# Binding the loop-rich face of a glutaredoxin

The binder covers a patch of loops, bordered by helices and strands, on a glutaredoxin family protein from Actinomycetota. This surface offers a valine and a tyrosine for packing, several glutamates, and a loop carrying a cysteine.

Target sequence: MIVTLYTRAGCHLCEIALGVIERVAAGRAEVELVDIDSDPRLLERYTVRVPVVAVDGREIAEYEIDAAQLDAALAGASDSPSGPTSTPQRSTTAPDGHR

Starting minibinder, 80 residues: GPSVRLTRAKEKALIKLLKIGKRKAVKSPRLAELVDKLADIVDRAEAALPSDDEDEEVPEEINEEFNDLFPEFEKELNKA

Modelled complex:
Amino acid sequence: MIVTLYTRAGCHLCEIALGVIERVAAGRAEVELVDIDSDPRLLERYTVRVPVVAVDGREIAEYEIDAAQLDAALAGASDSPSGPTSTPQRSTTAPDGHR
Amino acid sequence: GPSVRLTRAKEKALIKLLKIGKRKAVKSPRLAELVDKLADIVDRAEAALPSDDEDEEVPEEINEEFNDLFPEFEKELNKA
């Protein structure tokens, strides 16, 4: 399980978000810092929007995150489908009716 | 330097960021002034963007005004 912080140098809100992440994710998830200035695609996507926090690639917060919000996201991610045995058929839609 | 393309998605994010800026501006008159100027840009962008298409770009004149102000706003926000 990976918590990703999209960040850039000199960003005070990013420093605050990192402090929350390091405290809450310790022992529960790896923490990845992604500098948006390292890649033109990241820059285009995030330049007005940093910091952004994602859990396993799913963006959960923009600008500010508190410990309860991150804790809930990590708890939900660890309950996520290791492959739930129930198979809710999303079968009812699609061009071919066999879905 | 390279300018930002202000899209509908980034304009929506900017609305949230300006609320944060307003909160932090209580002790920073310059930040308060920049928040007000950027809020005017947001109001004009909202009027010019007819849909919720996230990739729709604001008119060039609005984008240029945004790029003239945003670097100083960001600097002041990071000091507050």

All structures here are predictions, and the binding outcomes are computed from their interfaces rather than measured.

The binder's first helix runs past target Glu44, Val48, Glu62, Tyr63 and Glu64. Its third helix meets target Val48 and the stretch from Gly10 to His12. Each variant makes replacements in the template, meaning the best binder so far, and is compared with it.

## The first helix and the loop before it

Leu17→Phe ranks far worse than the starting template. In the first helix, leucine rests against target Tyr63. Phenylalanine keeps that contact and also reaches target Val48, but binder Ala13 and Ile20 lose their packing against target Tyr63 and Glu64, respectively. The larger ring may unseat its neighbours.

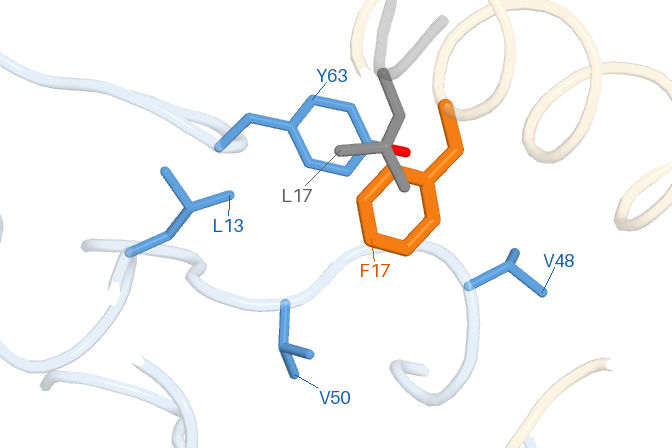
Leu17→Phe, with the old side chain gray, the new one orange, and target Leu13, Val48, Val50 and Tyr63 blue. Dashes in these pictures mark polar contacts in a single prediction; only those that persist from model to model count as bonds in the text.

Val4→Ile + Lys24→Tyr is predicted to boost binding, and both replacements enter the template. In the binder's opening loop, isoleucine keeps valine's contact with target Val48 but leaves Thr47. In the first helix, tyrosine lies against target His12 and Leu13, which lysine only grazed. This aromatic packing is a plausible cause, though neither replacement is tested alone.

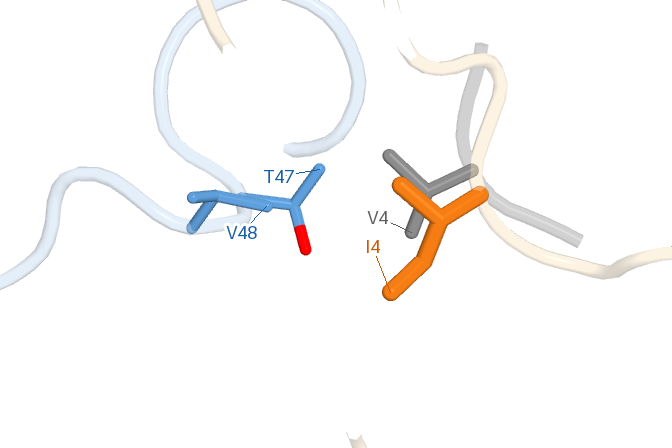
Val4→Ile beside target Thr47 and Val48.

Leu17→Pro brings a large predicted loss. Proline still touches target Tyr63, but binder Ala13 loses both its backbone hydrogen bond and its packing with that residue. Proline lacks an amide hydrogen and probably distorts the helix, outweighing the new contacts that appear elsewhere.

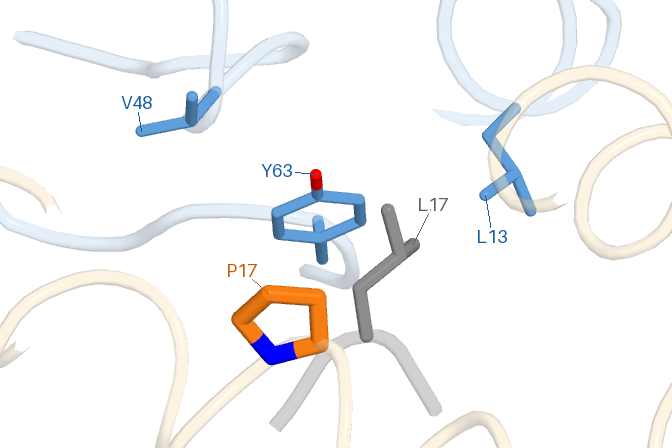
Leu17→Pro with target Leu13, Val48 and Tyr63.

## The edges of the interface

Lys10→Leu + Arg23→Lys ranks much worse. In the template, these first-helix residues form salt bridges, Lys10 with target Glu44 and Arg23 with target Glu64. Leucine removes one charge, while lysine keeps the other in a different shape. The variant cannot be placed reliably on the target, and the two effects cannot be separated.

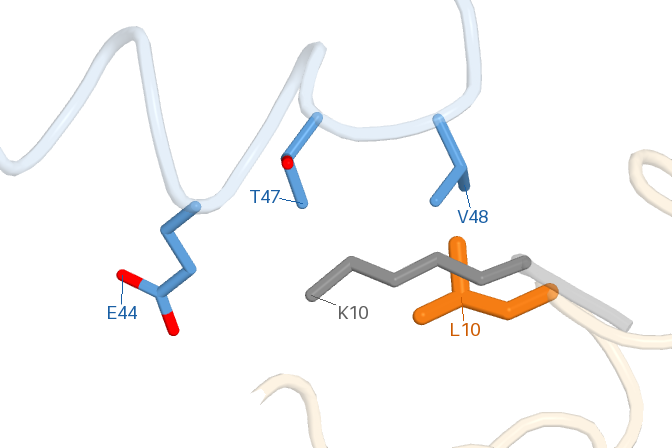
Lys10→Leu near target Glu44, Thr47 and Val48.

Lys10→Asn is predicted to diminish binding sharply. Lysine pairs with target Glu44, hydrogen-bonds to its backbone and leans on target Thr47, whereas the shorter, neutral asparagine only meets target Val48. Binder Ile4 and Ala13 also lose packing, so the cause may extend beyond the missing salt bridge.

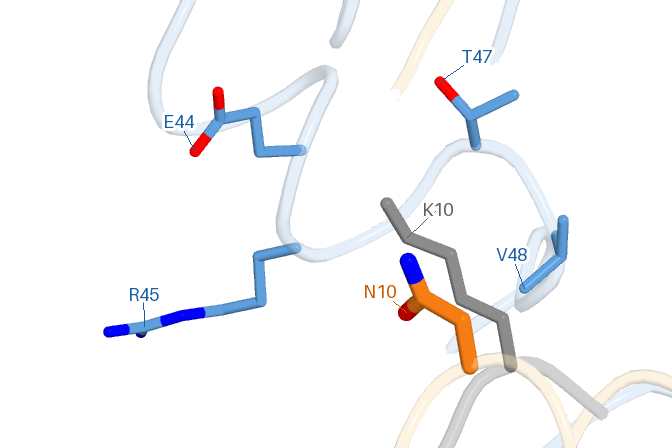
Lys10→Asn alongside target Glu44, Arg45, Thr47 and Val48.

Ala80→Ile leaves the ranking about the same and is not kept. At the binder's tip, either side chain only brushes target His12, so the added hydrophobic bulk appears to find little use. Binder Tyr24 loses its contact with that histidine at no evident cost.

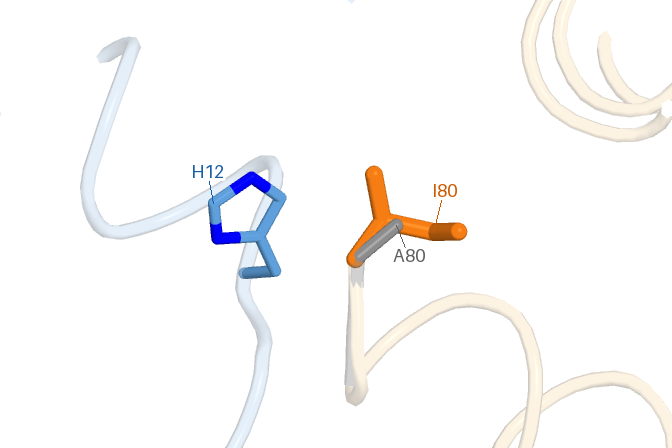
Ala80→Ile near target His12.

With Lys16→Asn, the predicted loss is large. This first-helix lysine forms a salt bridge with target Glu62 and lies along target Tyr63. Asparagine has neither the charge nor the long hydrocarbon stem, which may explain why the variant has no dependable bound model.

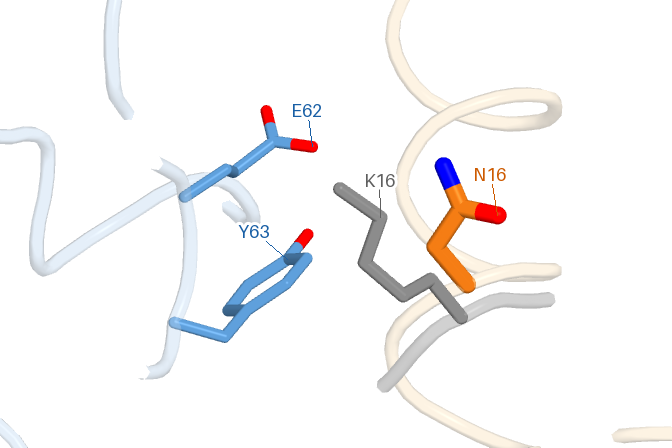
Lys16→Asn with target Glu62 and Tyr63.

Glu74→Leu, in the third helix, ranks far worse. Both side chains hardly reach target Arg8, so local contacts explain little. The visible losses are distant: binder Ile4 leaves target Val48, while binder Arg5 loses its salt bridge to target Glu44 and binder Lys10 its hydrogen bond to that residue's backbone.

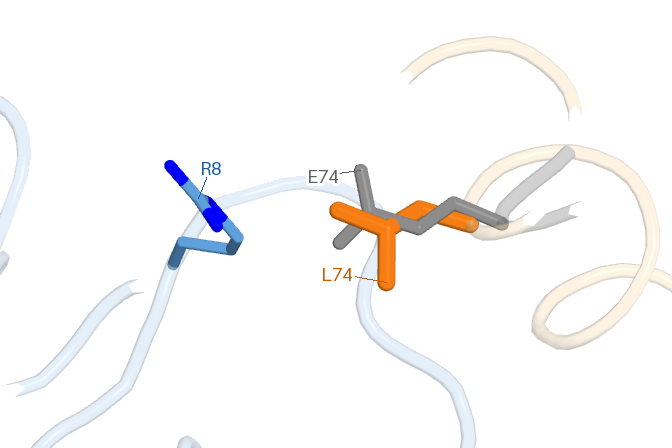
Glu74→Leu near target Arg8.

## The helix opposite target Glu62 and Tyr63

Ala13→Val is predicted to diminish binding greatly. Binder Ala13 sits against target Tyr63, close enough to hydrogen-bond to it through its own backbone. With valine, the binder's placement becomes uncertain. A branched side chain probably obstructs this close approach.

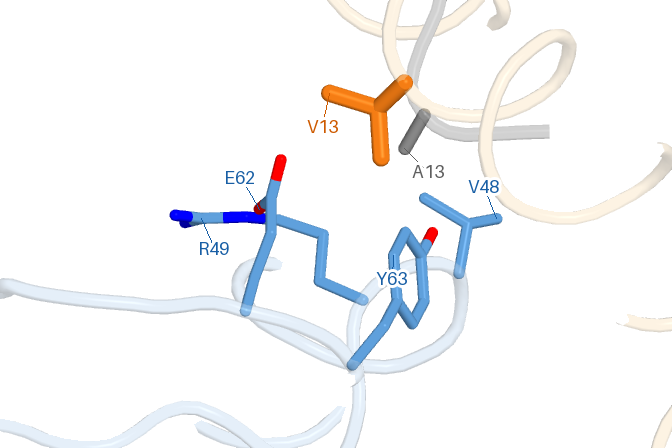
Ala13→Val among target Val48, Arg49, Glu62 and Tyr63.

Ala13→Ser ranks better and becomes part of the template. Serine preserves alanine's interactions with target Tyr63 and adds a hydrogen bond to target Glu62. Its hydroxyl seems small enough to fit while giving the carboxylate a partner, although binder Lys10 loses touch with target Thr47.

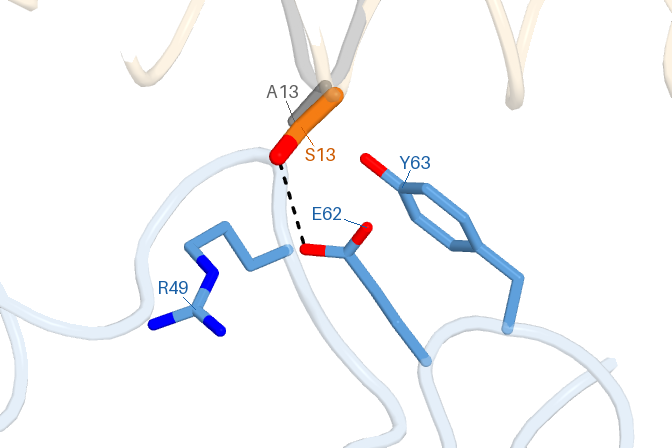
Ala13→Ser beside target Arg49, Glu62 and Tyr63.

Ser13→His produces a large predicted loss. Histidine touches and hydrogen-bonds to target Arg49 and Glu62. The backbone bond to target Tyr63 survives, but packing against that residue goes, and binder Ile20 leaves target Leu13. Extra contacts apparently cannot compensate for bulk in a tight space.

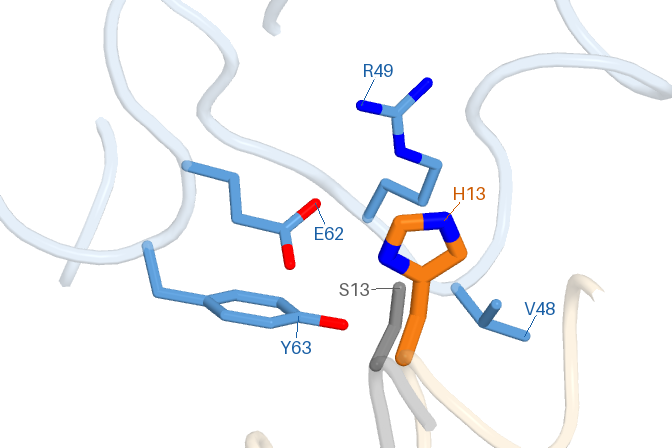
Ser13→His among target Val48, Arg49, Glu62 and Tyr63.

Lys10→Arg + Ser13→Phe ranks far worse. Arginine reproduces lysine's contacts with target Glu44 and Val48. Phenylalanine presses against target Arg49 and Glu62, giving up serine's hydrogen bond to Glu62 and its packing on Tyr63. Crowding at binder position 13 would fit the valine and histidine results, but this pair does not isolate it.

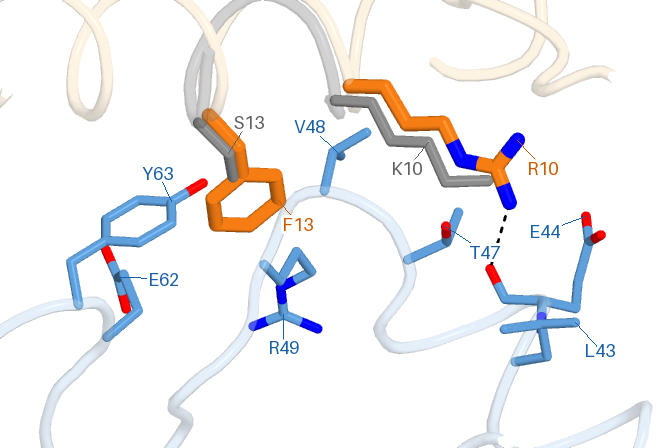
Lys10→Arg + Ser13→Phe with target residues including Glu44, Val48, Arg49, Glu62 and Tyr63.

Leu14→Asp is predicted to diminish binding severely. Leucine makes only glancing contact with target Tyr63, yet aspartate leaves no trustworthy bound arrangement. Target contacts do not explain this. The leucine may support the binder's own hydrophobic core, where a charge would be costly.

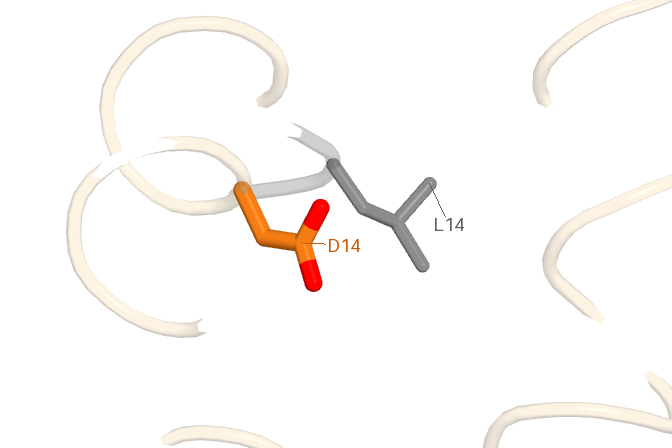
Leu14→Asp, with no target residue close enough to be drawn.

## Around target Val48 and along the first helix

Phe70→Trp gives a predicted gain and is carried forward. From the third helix, both rings rest on target Val48. The broader indole may cover this hydrophobic side chain more fully, although the unchanged contacts do not establish a reason.

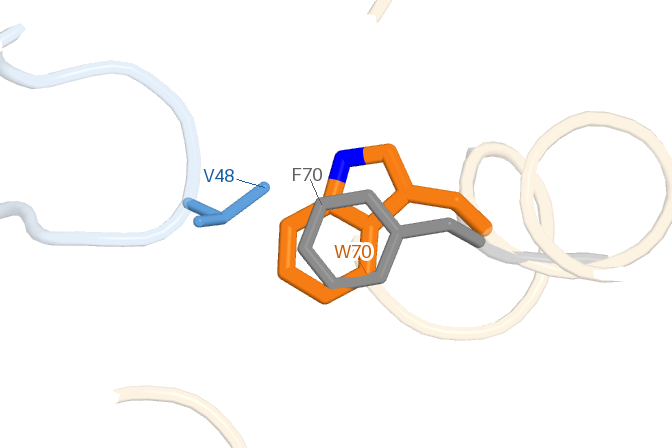
Phe70→Trp beside target Val48.

Lys10→Asp ranks about level with the template, which keeps lysine. Aspartate retains the contact with target Val48 but loses the salt bridge and backbone hydrogen bond to target Glu44. A positive charge is therefore dispensable here. The contrast with asparagine is unexplained, though binder Ser13 and Trp70, added since, may make this template more tolerant.

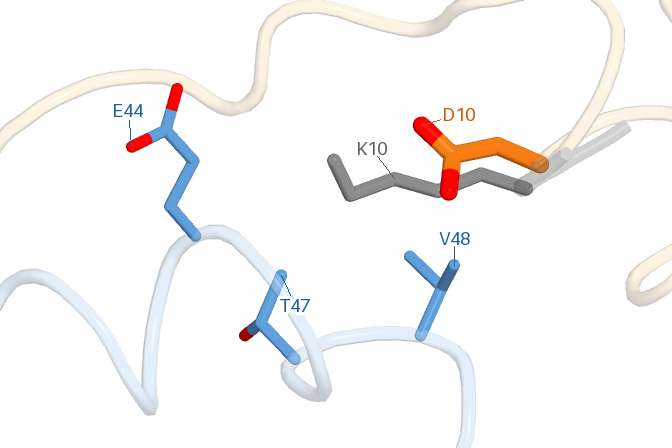
Lys10→Asp near target Glu44, Thr47 and Val48.

Lys12→Arg makes essentially no difference to predicted binding and is not adopted. Neither side chain holds a lasting contact with the target from this first-helix position, and the charge is conserved.

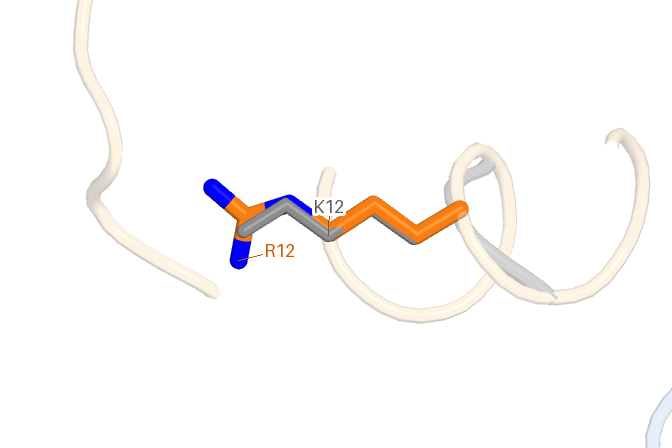
Lys12→Arg, with no target residue near enough to appear.

## The third helix and the target's cysteine loop

Leu17→Met + Asn78→His ranks much worse. Methionine, like leucine, lies against target Tyr63. In the third helix, Asn78 fits against target Gly10, Cys11 and His12 and hydrogen-bonds to the backbones of Gly10 and His12. Histidine keeps the contacts with Cys11 and His12 but loses Gly10, and binder Phe66 leaves target Val48. Either replacement could be responsible.

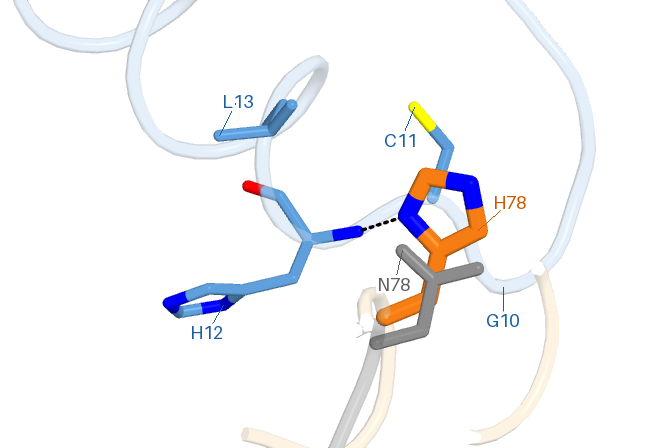
Asn78→His with target Gly10, Cys11, His12 and Leu13.

Asn78→Ser carries a large predicted loss. Serine retains only the hydrogen bond to the backbone of target Gly10, and binder Tyr24 comes away from target His12. The hydroxyl seems unable to span the loop as asparagine's amide does.

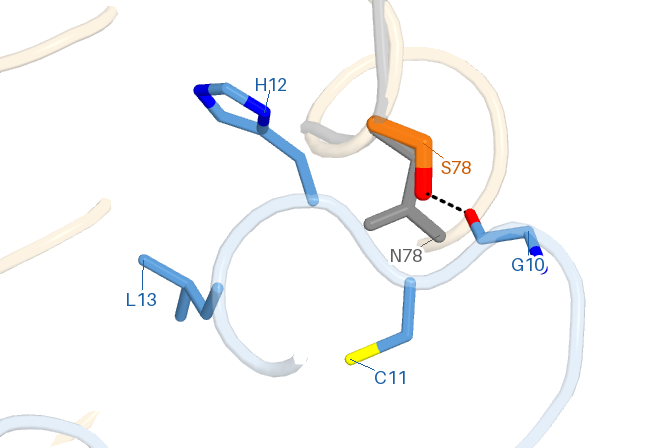
Asn78→Ser beside target Gly10, Cys11, His12 and Leu13.

Asn78→Leu is predicted to diminish binding greatly. Leucine touches only target Cys11 and makes neither of the hydrogen bonds to the target backbone. Because it resembles asparagine in size, the result suggests that this site depends on the polar amide.

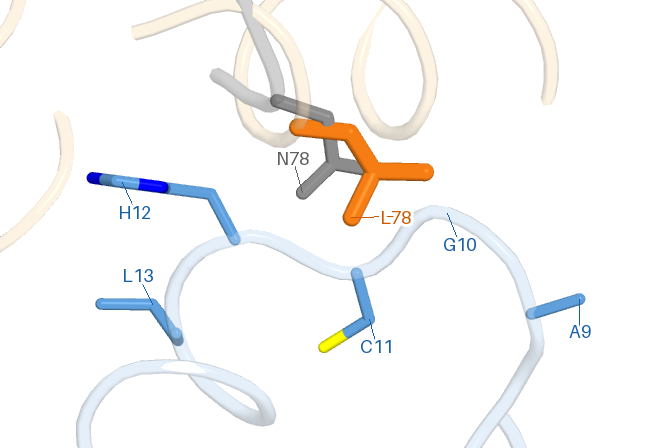
Asn78→Leu with target Ala9 through Leu13.

## The whole interface

The best design combines Val4→Ile + Ala13→Ser + Lys24→Tyr + Phe70→Trp. It ranks far better than the start, and its interface is predicted with confidence.

Final sequence: GPSIRLTRAKEKSLIKLLKIGKRYAVKSPRLAELVDKLADIVDRAEAALPSDDEDEEVPEEINEEFNDLWPEFEKELNKA

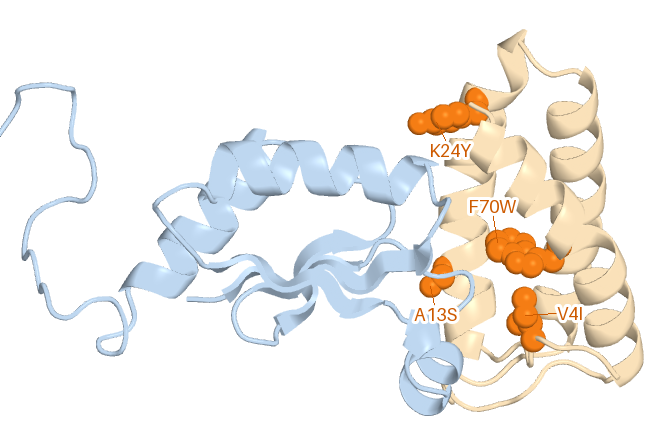
The final complex, with the target pale blue, the binder pale orange, and side chains that differ from the start as orange spheres.

The predictions favor a helix seated closely against target Glu62 and Tyr63. On the binder, this means a small residue at position 13, with the hydrogen-bonding serine the best of those tried, a long, positive lysine at 16, and leucine at 17. At the target's cysteine loop, they favor binder Asn78, whose amide bridges the backbones of target Gly10 and His12.

They also favor hydrophobic cover for target Val48, supplied by binder Ile4, Phe66 and Trp70. Binder Tyr24 extends the packing to target His12 and Leu13, though its benefit is seen only together with Ile4. Salt bridges join binder Arg5, Arg23 and Glu74 to target Glu44, Glu64 and Arg8, respectively, while binder position 10 follows no simple charge rule.

The binder replacements that the predictions disfavor are branching or bulk at 13, a short neutral side chain at 16, phenylalanine or proline at 17, and loss of the amide at 78. They also warn against a charge at 14 or a hydrophobic residue at 74, where the predicted loss is large despite little direct contact at the time of replacement.